# Designing a helical minibinder for a DUF2164 domain-containing protein

This site posed the problem of covering a greasy helical surface while accommodating the charges around it. The target, a DUF2164 domain-containing protein from unclassified Candidatus Peregrinibacteria, presented aromatic and aliphatic side chains bordered by glutamate, aspartate and arginine. All structures and shifts in binding described here came from computation, not experiment.

Target sequence (possibly one domain of the protein): MAEIKRKWDLLTKERRAGLIREIITYFKEERDEEIGMLASEDILDFFLENLGKDIYKRAVDDLKAIVKQNFENLEIDLDLLLK

Starting binder, 94 residues: SKRLRRRLVEYMALFAGFLASRVRRAMREDGADSEEVRRLAERLERLKDELEAAGGDVSEEEFAALYEKFIALFLAVAPFLAAVEAARRRRARS

This is the structural model for those sequences.
Amino acid sequence: MAEIKRKWDLLTKERRAGLIREIITYFKEERDEEIGMLASEDILDFFLENLGKDIYKRAVDDLKAIVKQNFENLEIDLDLLLK
Amino acid sequence: SKRLRRRLVEYMALFAGFLASRVRRAMREDGADSEEVRRLAERLERLKDELEAAGGDVSEEEFAALYEKFIALFLAVAPFLAAVEAARRRRARS
Repeated sequence: MAEIKRKWDLLTKERRAGLIREIITYFKEERDEEIGMLASEDILDFFLENLGKDIYKRAVDDLKAIVKQNFENLEIDLDLLLK
Repeated sequence: SKRLRRRLVEYMALFAGFLASRVRRAMREDGADSEEVRRLAERLERLKDELEAAGGDVSEEEFAALYEKFIALFLAVAPFLAAVEAARRRRARS
């Protein structure tokens, strides 16, 4: 479990703690439900284990596509200078 | 599996609602009220409703479509929420 998180861990300890508090606050204020720290951690960990890897991969792929498009645009601009 | 799909639908609905709530708060409290931001909140709220309506009996095809919608919308809203959080931290330091 810990080794899997370290391979692609998306959160620092500080950001993790902040998200846990925000999830507790969300349940209390928006759903009128009190949940504990452990329940909030379980929700966050389930999300990270099952969705986080795909989100990270998609984000990286999207960035790579943007970089590729920018290089193609630059090549077009450079070719226009030769005219 | 069917059990994993049911839990993923449930948690995607929770996180769509959570993200919508964060966007709405930024609109009220951080001066981030624009039509673009309103549309993001609305899309998140609609997705939450779709996920809740689908429940635990979602087909593999329906699940795949909802999953892709969630990932795409998460990536659309995350930079905005990150910027809001960064701005709040700057104000807290000054």

The binder met the target with helices 1 and 3. Each variant was made from, and compared with, the baseline, meaning the best design up to that point. All changes were in the binder.

## 1. G17W

With G17W introduced, the predicted affinity fell. Gly17, in helix 1, had only grazed the target's Tyr26, and the variant could not be placed reliably on the target. A bulky indole may have been too much for that space.

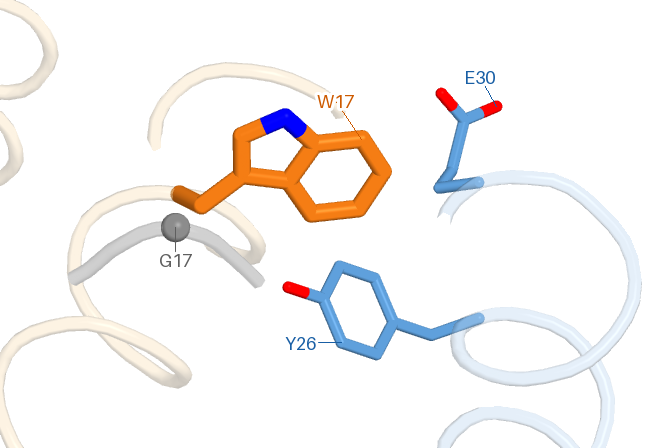
G17W beside target Tyr26 and Glu30, with the old side chain gray, the new one orange and target residues blue. The close-ups each come from a single predicted structure, whose polar contacts are dashed; the text counts only contacts that most of the models share.

## 2. R7I

The sequence containing R7I was predicted to bind more loosely. Arg7, in helix 1, had rested against the target's Phe46; the isoleucine variant gave no trustworthy pose. Arginine's long, flexible chain perhaps reached the ring better than a short, branched one.

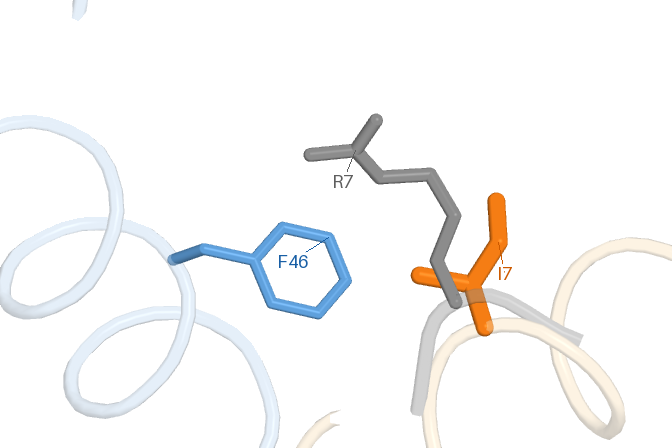
R7I beside target Phe46.

## 3. Y67K

With Y67K, the binder was expected to bind more avidly. In helix 3, Tyr67 had lain against the target's Leu51 and Asp54, hydrogen-bonding to the latter. Lysine kept the Leu51 contact and formed a salt bridge with Asp54, probably a better match for a carboxylate beside a hydrophobic patch.

Binder Ile71 also gained contact with target Asp54, and binder Leu75 with target Ile55, although binder Glu85 came near the like-charged target Glu22. This variant became the baseline.

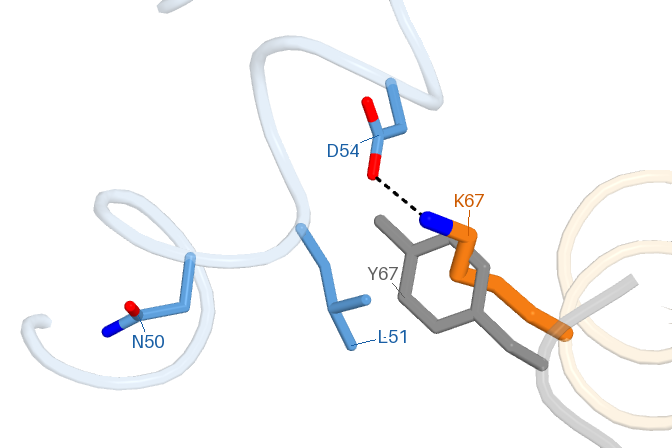
Y67K beside target Asn50, Leu51 and Asp54.

## 4. F15R

With F15R introduced, the computed affinity fell sharply. Phe15, in helix 1, had nestled among the target's Ile23, Ile43, Leu44 and Phe47. No dependable pose emerged with arginine, whose charge would presumably be costly to bury among these nonpolar side chains.

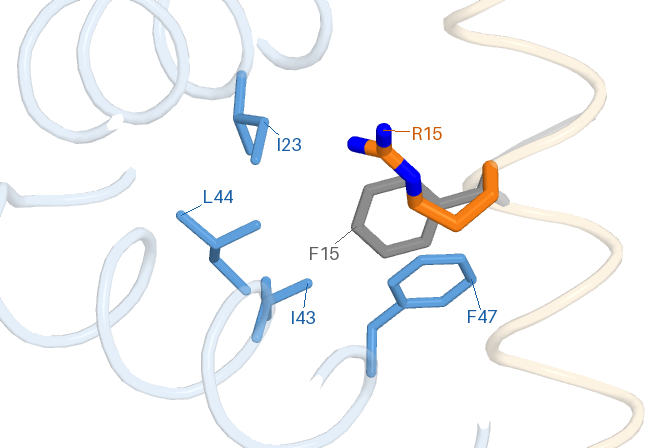
F15R, laid onto the earlier design's pose, with target Ile23, Ile43, Leu44 and Phe47.

## 5. L14A

The sequence containing L14A was predicted to bind far more loosely. Leu14, in helix 1, had leaned on the target's Phe27, a ring that alanine's methyl group was probably too short to cover. The variant's position on the target was uncertain.

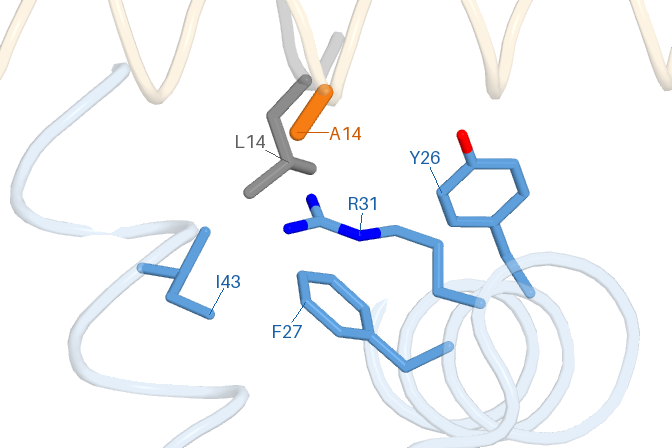
L14A beside target Tyr26, Phe27, Arg31 and Ile43.

## 6. R22Y

With R22Y, the binder was expected to bind less avidly. Binder Arg22, in helix 1, had formed a salt bridge with target Glu22. Neutral tyrosine could not supply that charge pairing, a likely reason for the loss, though the new complex was too uncertain to inspect.

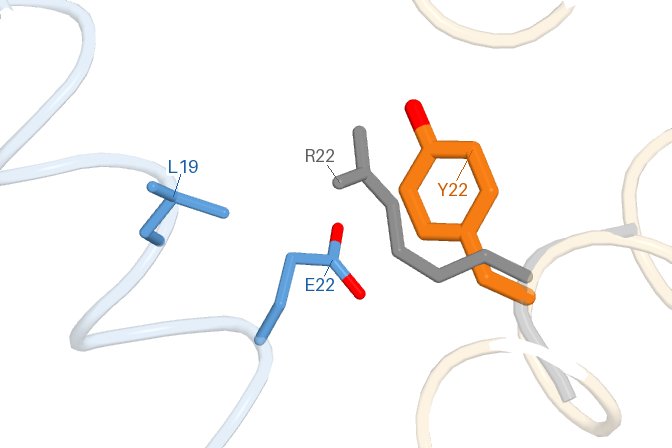
R22Y beside target Leu19 and Glu22.

## 7. L14M/G17Q

With L14M/G17Q introduced, the predicted affinity dropped. Leu14 had touched the target's Phe27 and Gly17 had skimmed its Tyr26, but no clear binding geometry was found for the pair of replacements. Flexible methionine or the added bulk of glutamine could have been responsible; their effects were not separated.

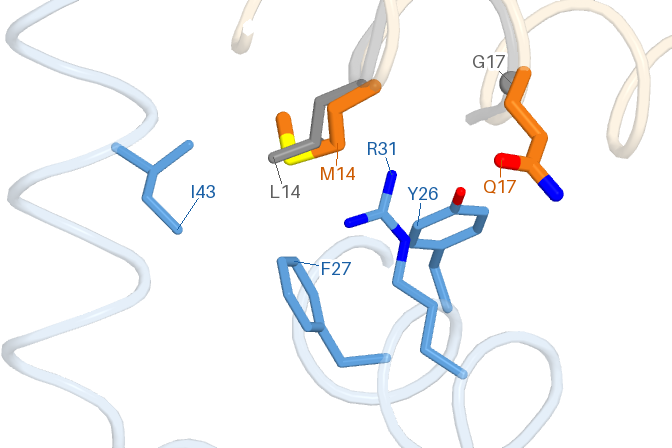
L14M/G17Q beside target Tyr26, Phe27, Arg31 and Ile43.

## 8. L14K

The sequence containing L14K bound much more loosely in the prediction, and lacked a reliable pose. Lysine put a charge where leucine had met the target's Phe27. Together with the alanine result, this suggested that the position needed both bulk and nonpolar character.

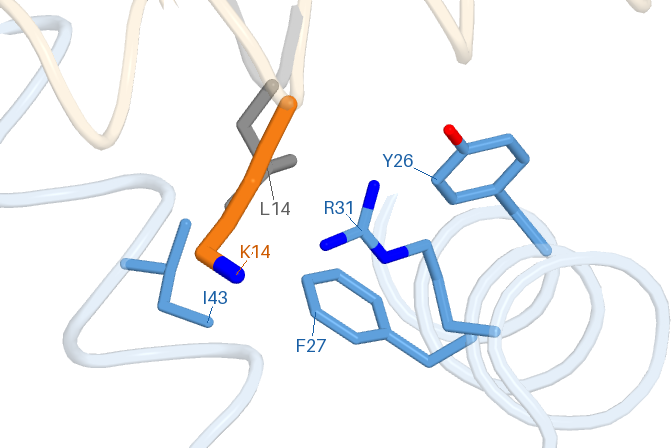
L14K beside target Tyr26, Phe27, Arg31 and Ile43.

## 9. M12F

With M12F, the modelling suggested, the binder might well bind less avidly. Met12, in helix 1, had contacted the target's Leu51, and the variant's placement was unresolved. Both side chains are hydrophobic, so the rigid ring's shape was the likelier problem.

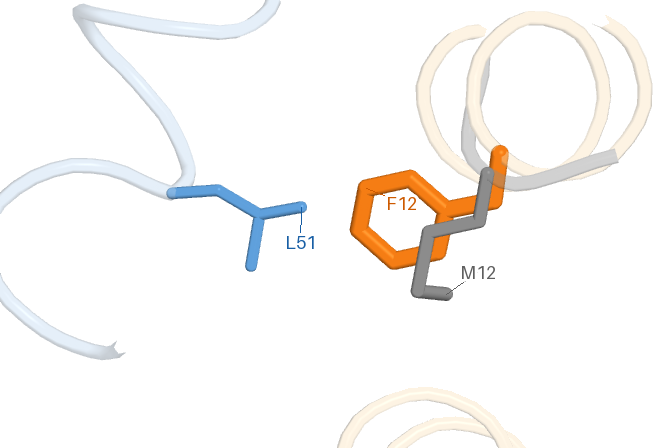
M12F beside target Leu51.

## 10. L8V/K67Y

With L8V/K67Y introduced, the computed affinity declined. Leu8, in helix 1, had sat against the target's Phe46, Asn50 and Leu51, while Lys67 had paired with its Asp54. No convincing pose resulted. Restoring tyrosine removed the charge needed for that salt bridge, but this variant alone could not apportion the loss.

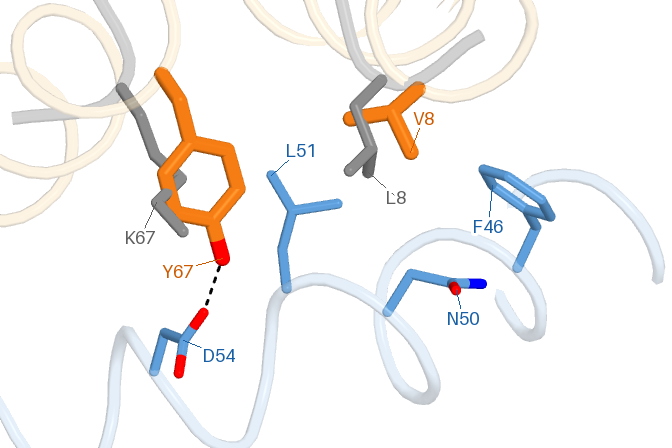
L8V/K67Y beside target Phe46, Asn50, Leu51 and Asp54.

## 11. F74L

The sequence containing F74L was predicted to bind about as tightly as the baseline. Phe74, in helix 3, had spanned the target's Phe47 and Ile55. Leucine reached only Ile55, and binder Leu75 lost its own contact with that residue. A smaller hydrophobic group apparently sufficed, but the change was not kept.

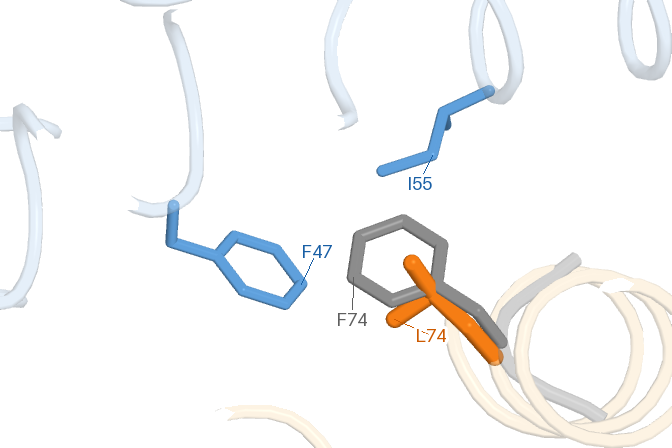
F74L beside target Phe47 and Ile55.

## 12. L8V

With L8V, the binder was expected to bind more avidly. Valine retained leucine's contacts with the target's Phe46, Asn50 and Leu51, and binder Leu14 now reached target Ile43. The shorter side chain may have let helix 1 settle more snugly. This variant became the baseline, and pointed to K67Y as the liability in variant 10.

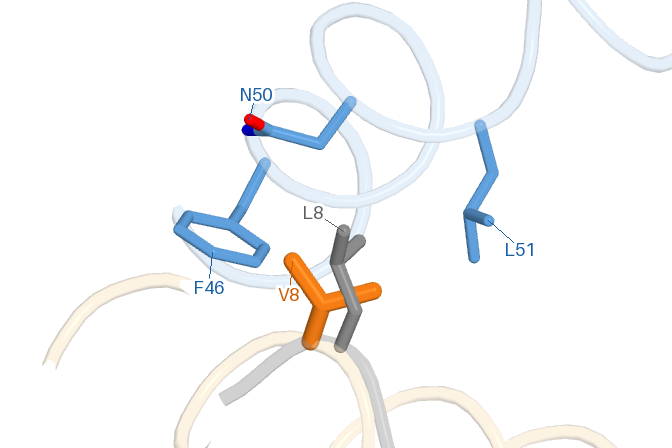
L8V beside target Phe46, Asn50 and Leu51.

## 13. G17D/A41L

With G17D/A41L introduced, the predicted affinity rose. Where glycine had scarcely met the target's Tyr26, Asp17 pressed against it and made a hydrogen bond. Position 41, in helix 2, had no stable target contact as either residue. Binder Leu14 lost contact with target Ile43, as did binder Phe18 with target Leu19.

A short hydrogen-bond acceptor plausibly suited position 17 better than tryptophan or glutamine, but an indirect benefit from Leu41 could not be excluded. Both changes entered the baseline.

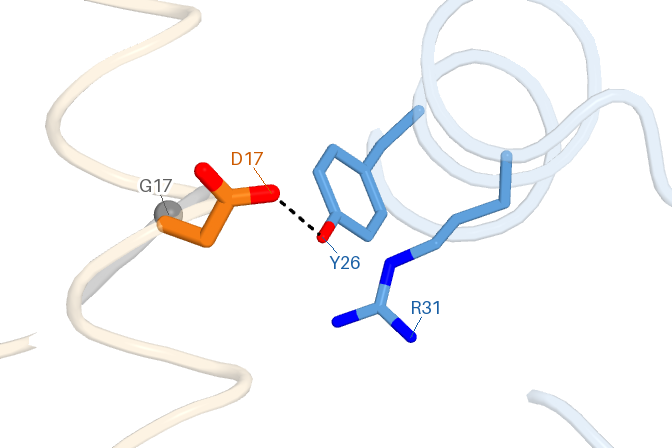
G17D beside target Tyr26 and Arg31.

## 14. E68D

The sequence containing E68D bound with essentially unchanged tightness in the prediction. Glu68, in helix 3, had formed a salt bridge with the target's Arg58, which the shorter aspartate only brushed. The bridge from binder Arg24 to target Glu30 also disappeared. These pairings seemed to contribute little overall, and Glu68 was retained.

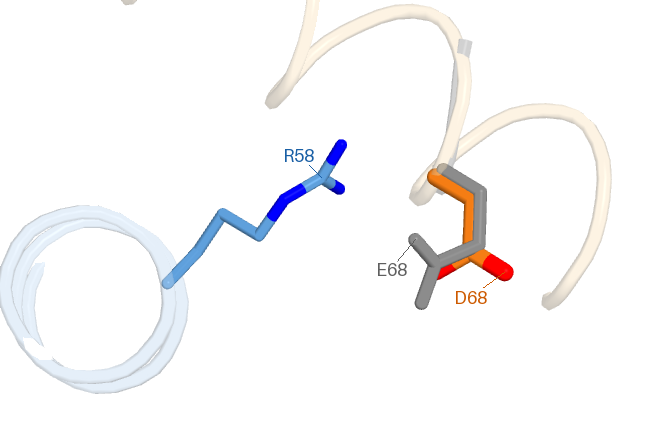
E68D beside target Arg58.

## 15. S21M/K67N

With S21M/K67N, the binder was expected to bind far less avidly. Ser21, in helix 1, had fitted against the target's Tyr26 and Glu30, and Lys67 had touched its Leu51 and paired with its Asp54. The variant had no credible pose. Crowding by methionine, loss of the lysine's charge, or both could explain the drop.

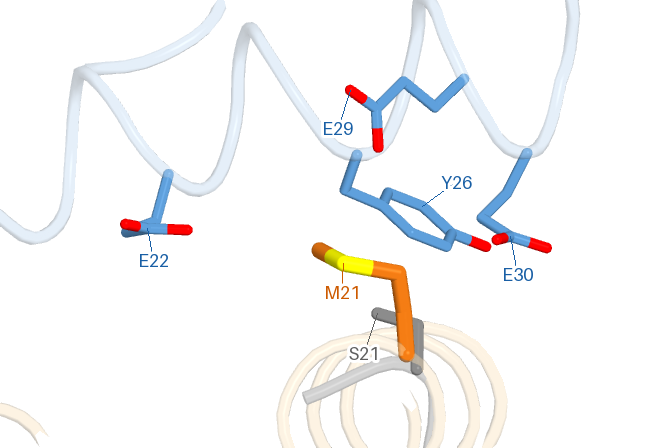
S21M beside target Glu22, Tyr26, Glu29 and Glu30.

## 16. L14A

With L14A introduced into the newer baseline, the computed affinity again fell steeply. Leu14 had by now been contacting the target's Tyr26 as well as Phe27, and alanine once more left the pose undetermined. The intervening gains evidently could not replace this hydrophobic contact.

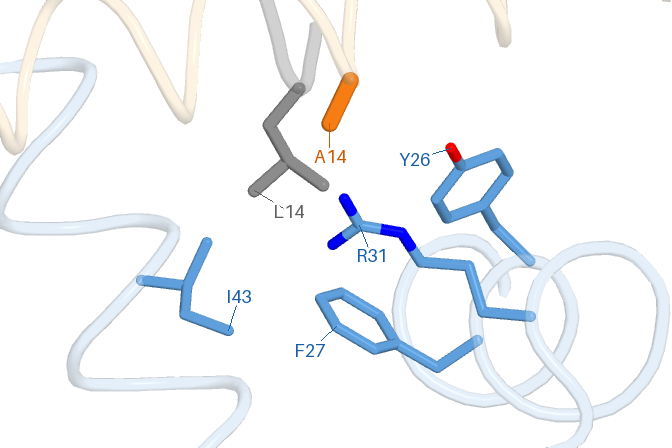
L14A beside target Tyr26, Phe27, Arg31 and Ile43.

## 17. Y11A

The sequence containing Y11A was predicted to bind more tightly. Tyr11, in helix 1, had lain across the target's Ile43 and Phe46, whereas alanine touched only Phe46. Lost contact did not itself explain a gain; removing the ring may have eased crowding, and alanine also favors helix formation. This variant became the baseline.

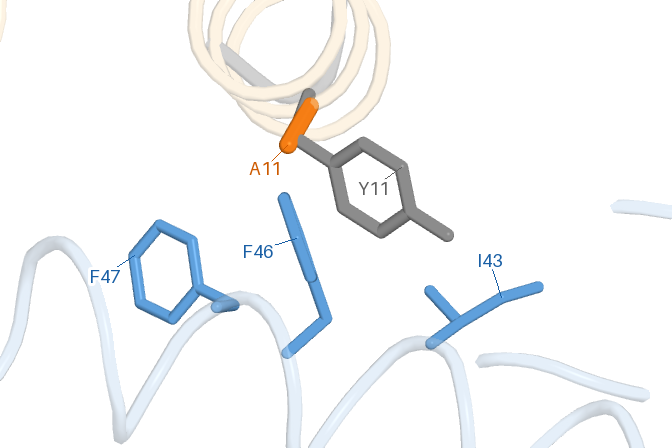
Y11A beside target Ile43, Phe46 and Phe47.

## 18. R6Q

With R6Q, the binder was expected to bind much as before. Neither arginine nor glutamine at this helix 1 position made lasting contact with the target, which probably explained the indifference. The change was not adopted.

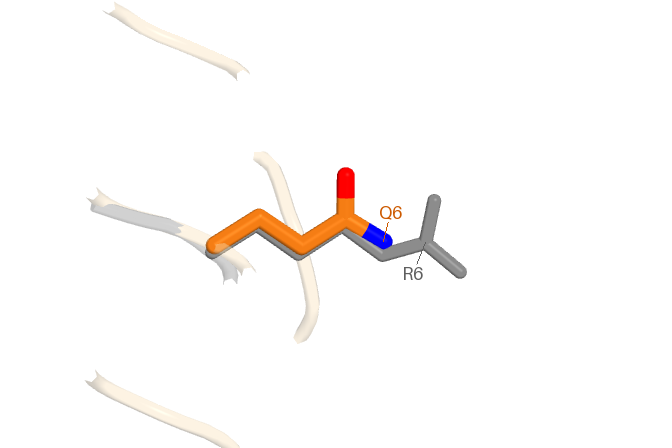
R6Q, with no target residue close enough to be drawn.

## The resulting design

The best design was variant 17, carrying L8V/Y11A/G17D/A41L/Y67K. It had a confidently modelled interface and was predicted to bind far better than the starting binder.

Final sequence: SKRLRRRVVEAMALFADFLASRVRRAMREDGADSEEVRRLLERLERLKDELEAAGGDVSEEEFAALKEKFIALFLAVAPFLAAVEAARRRRARS

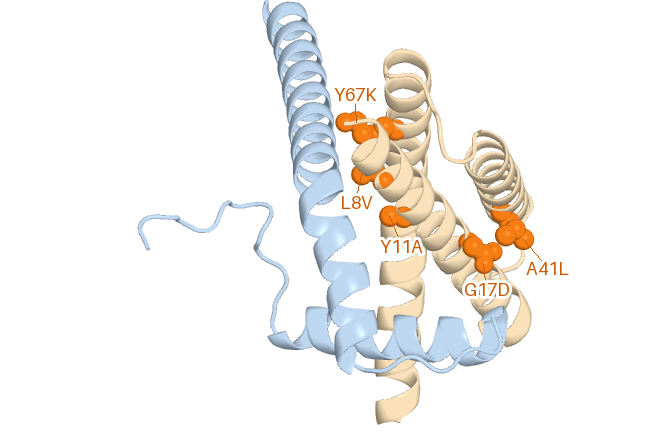
The whole final complex, with the target pale blue, the binder pale orange and side chains that differ from the start as orange spheres.

## What the target wanted

The predictions favored a hydrophobic center built on binder Leu14, against target Tyr26 and Phe27, and binder Phe15, against target Ile23, Ile43 and Phe47. Binder Phe18, Phe70, Ile71 and Leu75 extended the interface but were never varied, while position 74 accepted phenylalanine or leucine. Around target Phe46 and Leu51, the predictions preferred small side chains at binder positions 8 and 11 and flexible ones at Arg7 and Met12.

At the edges, they favored positive charges at binder positions 67 and 22, facing target Asp54 and Glu22. Binder Asp17 offered a hydrogen bond to target Tyr26, though it was tested only alongside Leu41. The salt bridge to target Arg58 appeared dispensable.

The changes most disfavored by the predictions were a positive charge at binder position 14 or 15, truncation of Leu14, and the S21M/K67N pair. They also argued against large rings at positions 11, 12 and 17, and against tyrosine in place of Arg22 or Lys67.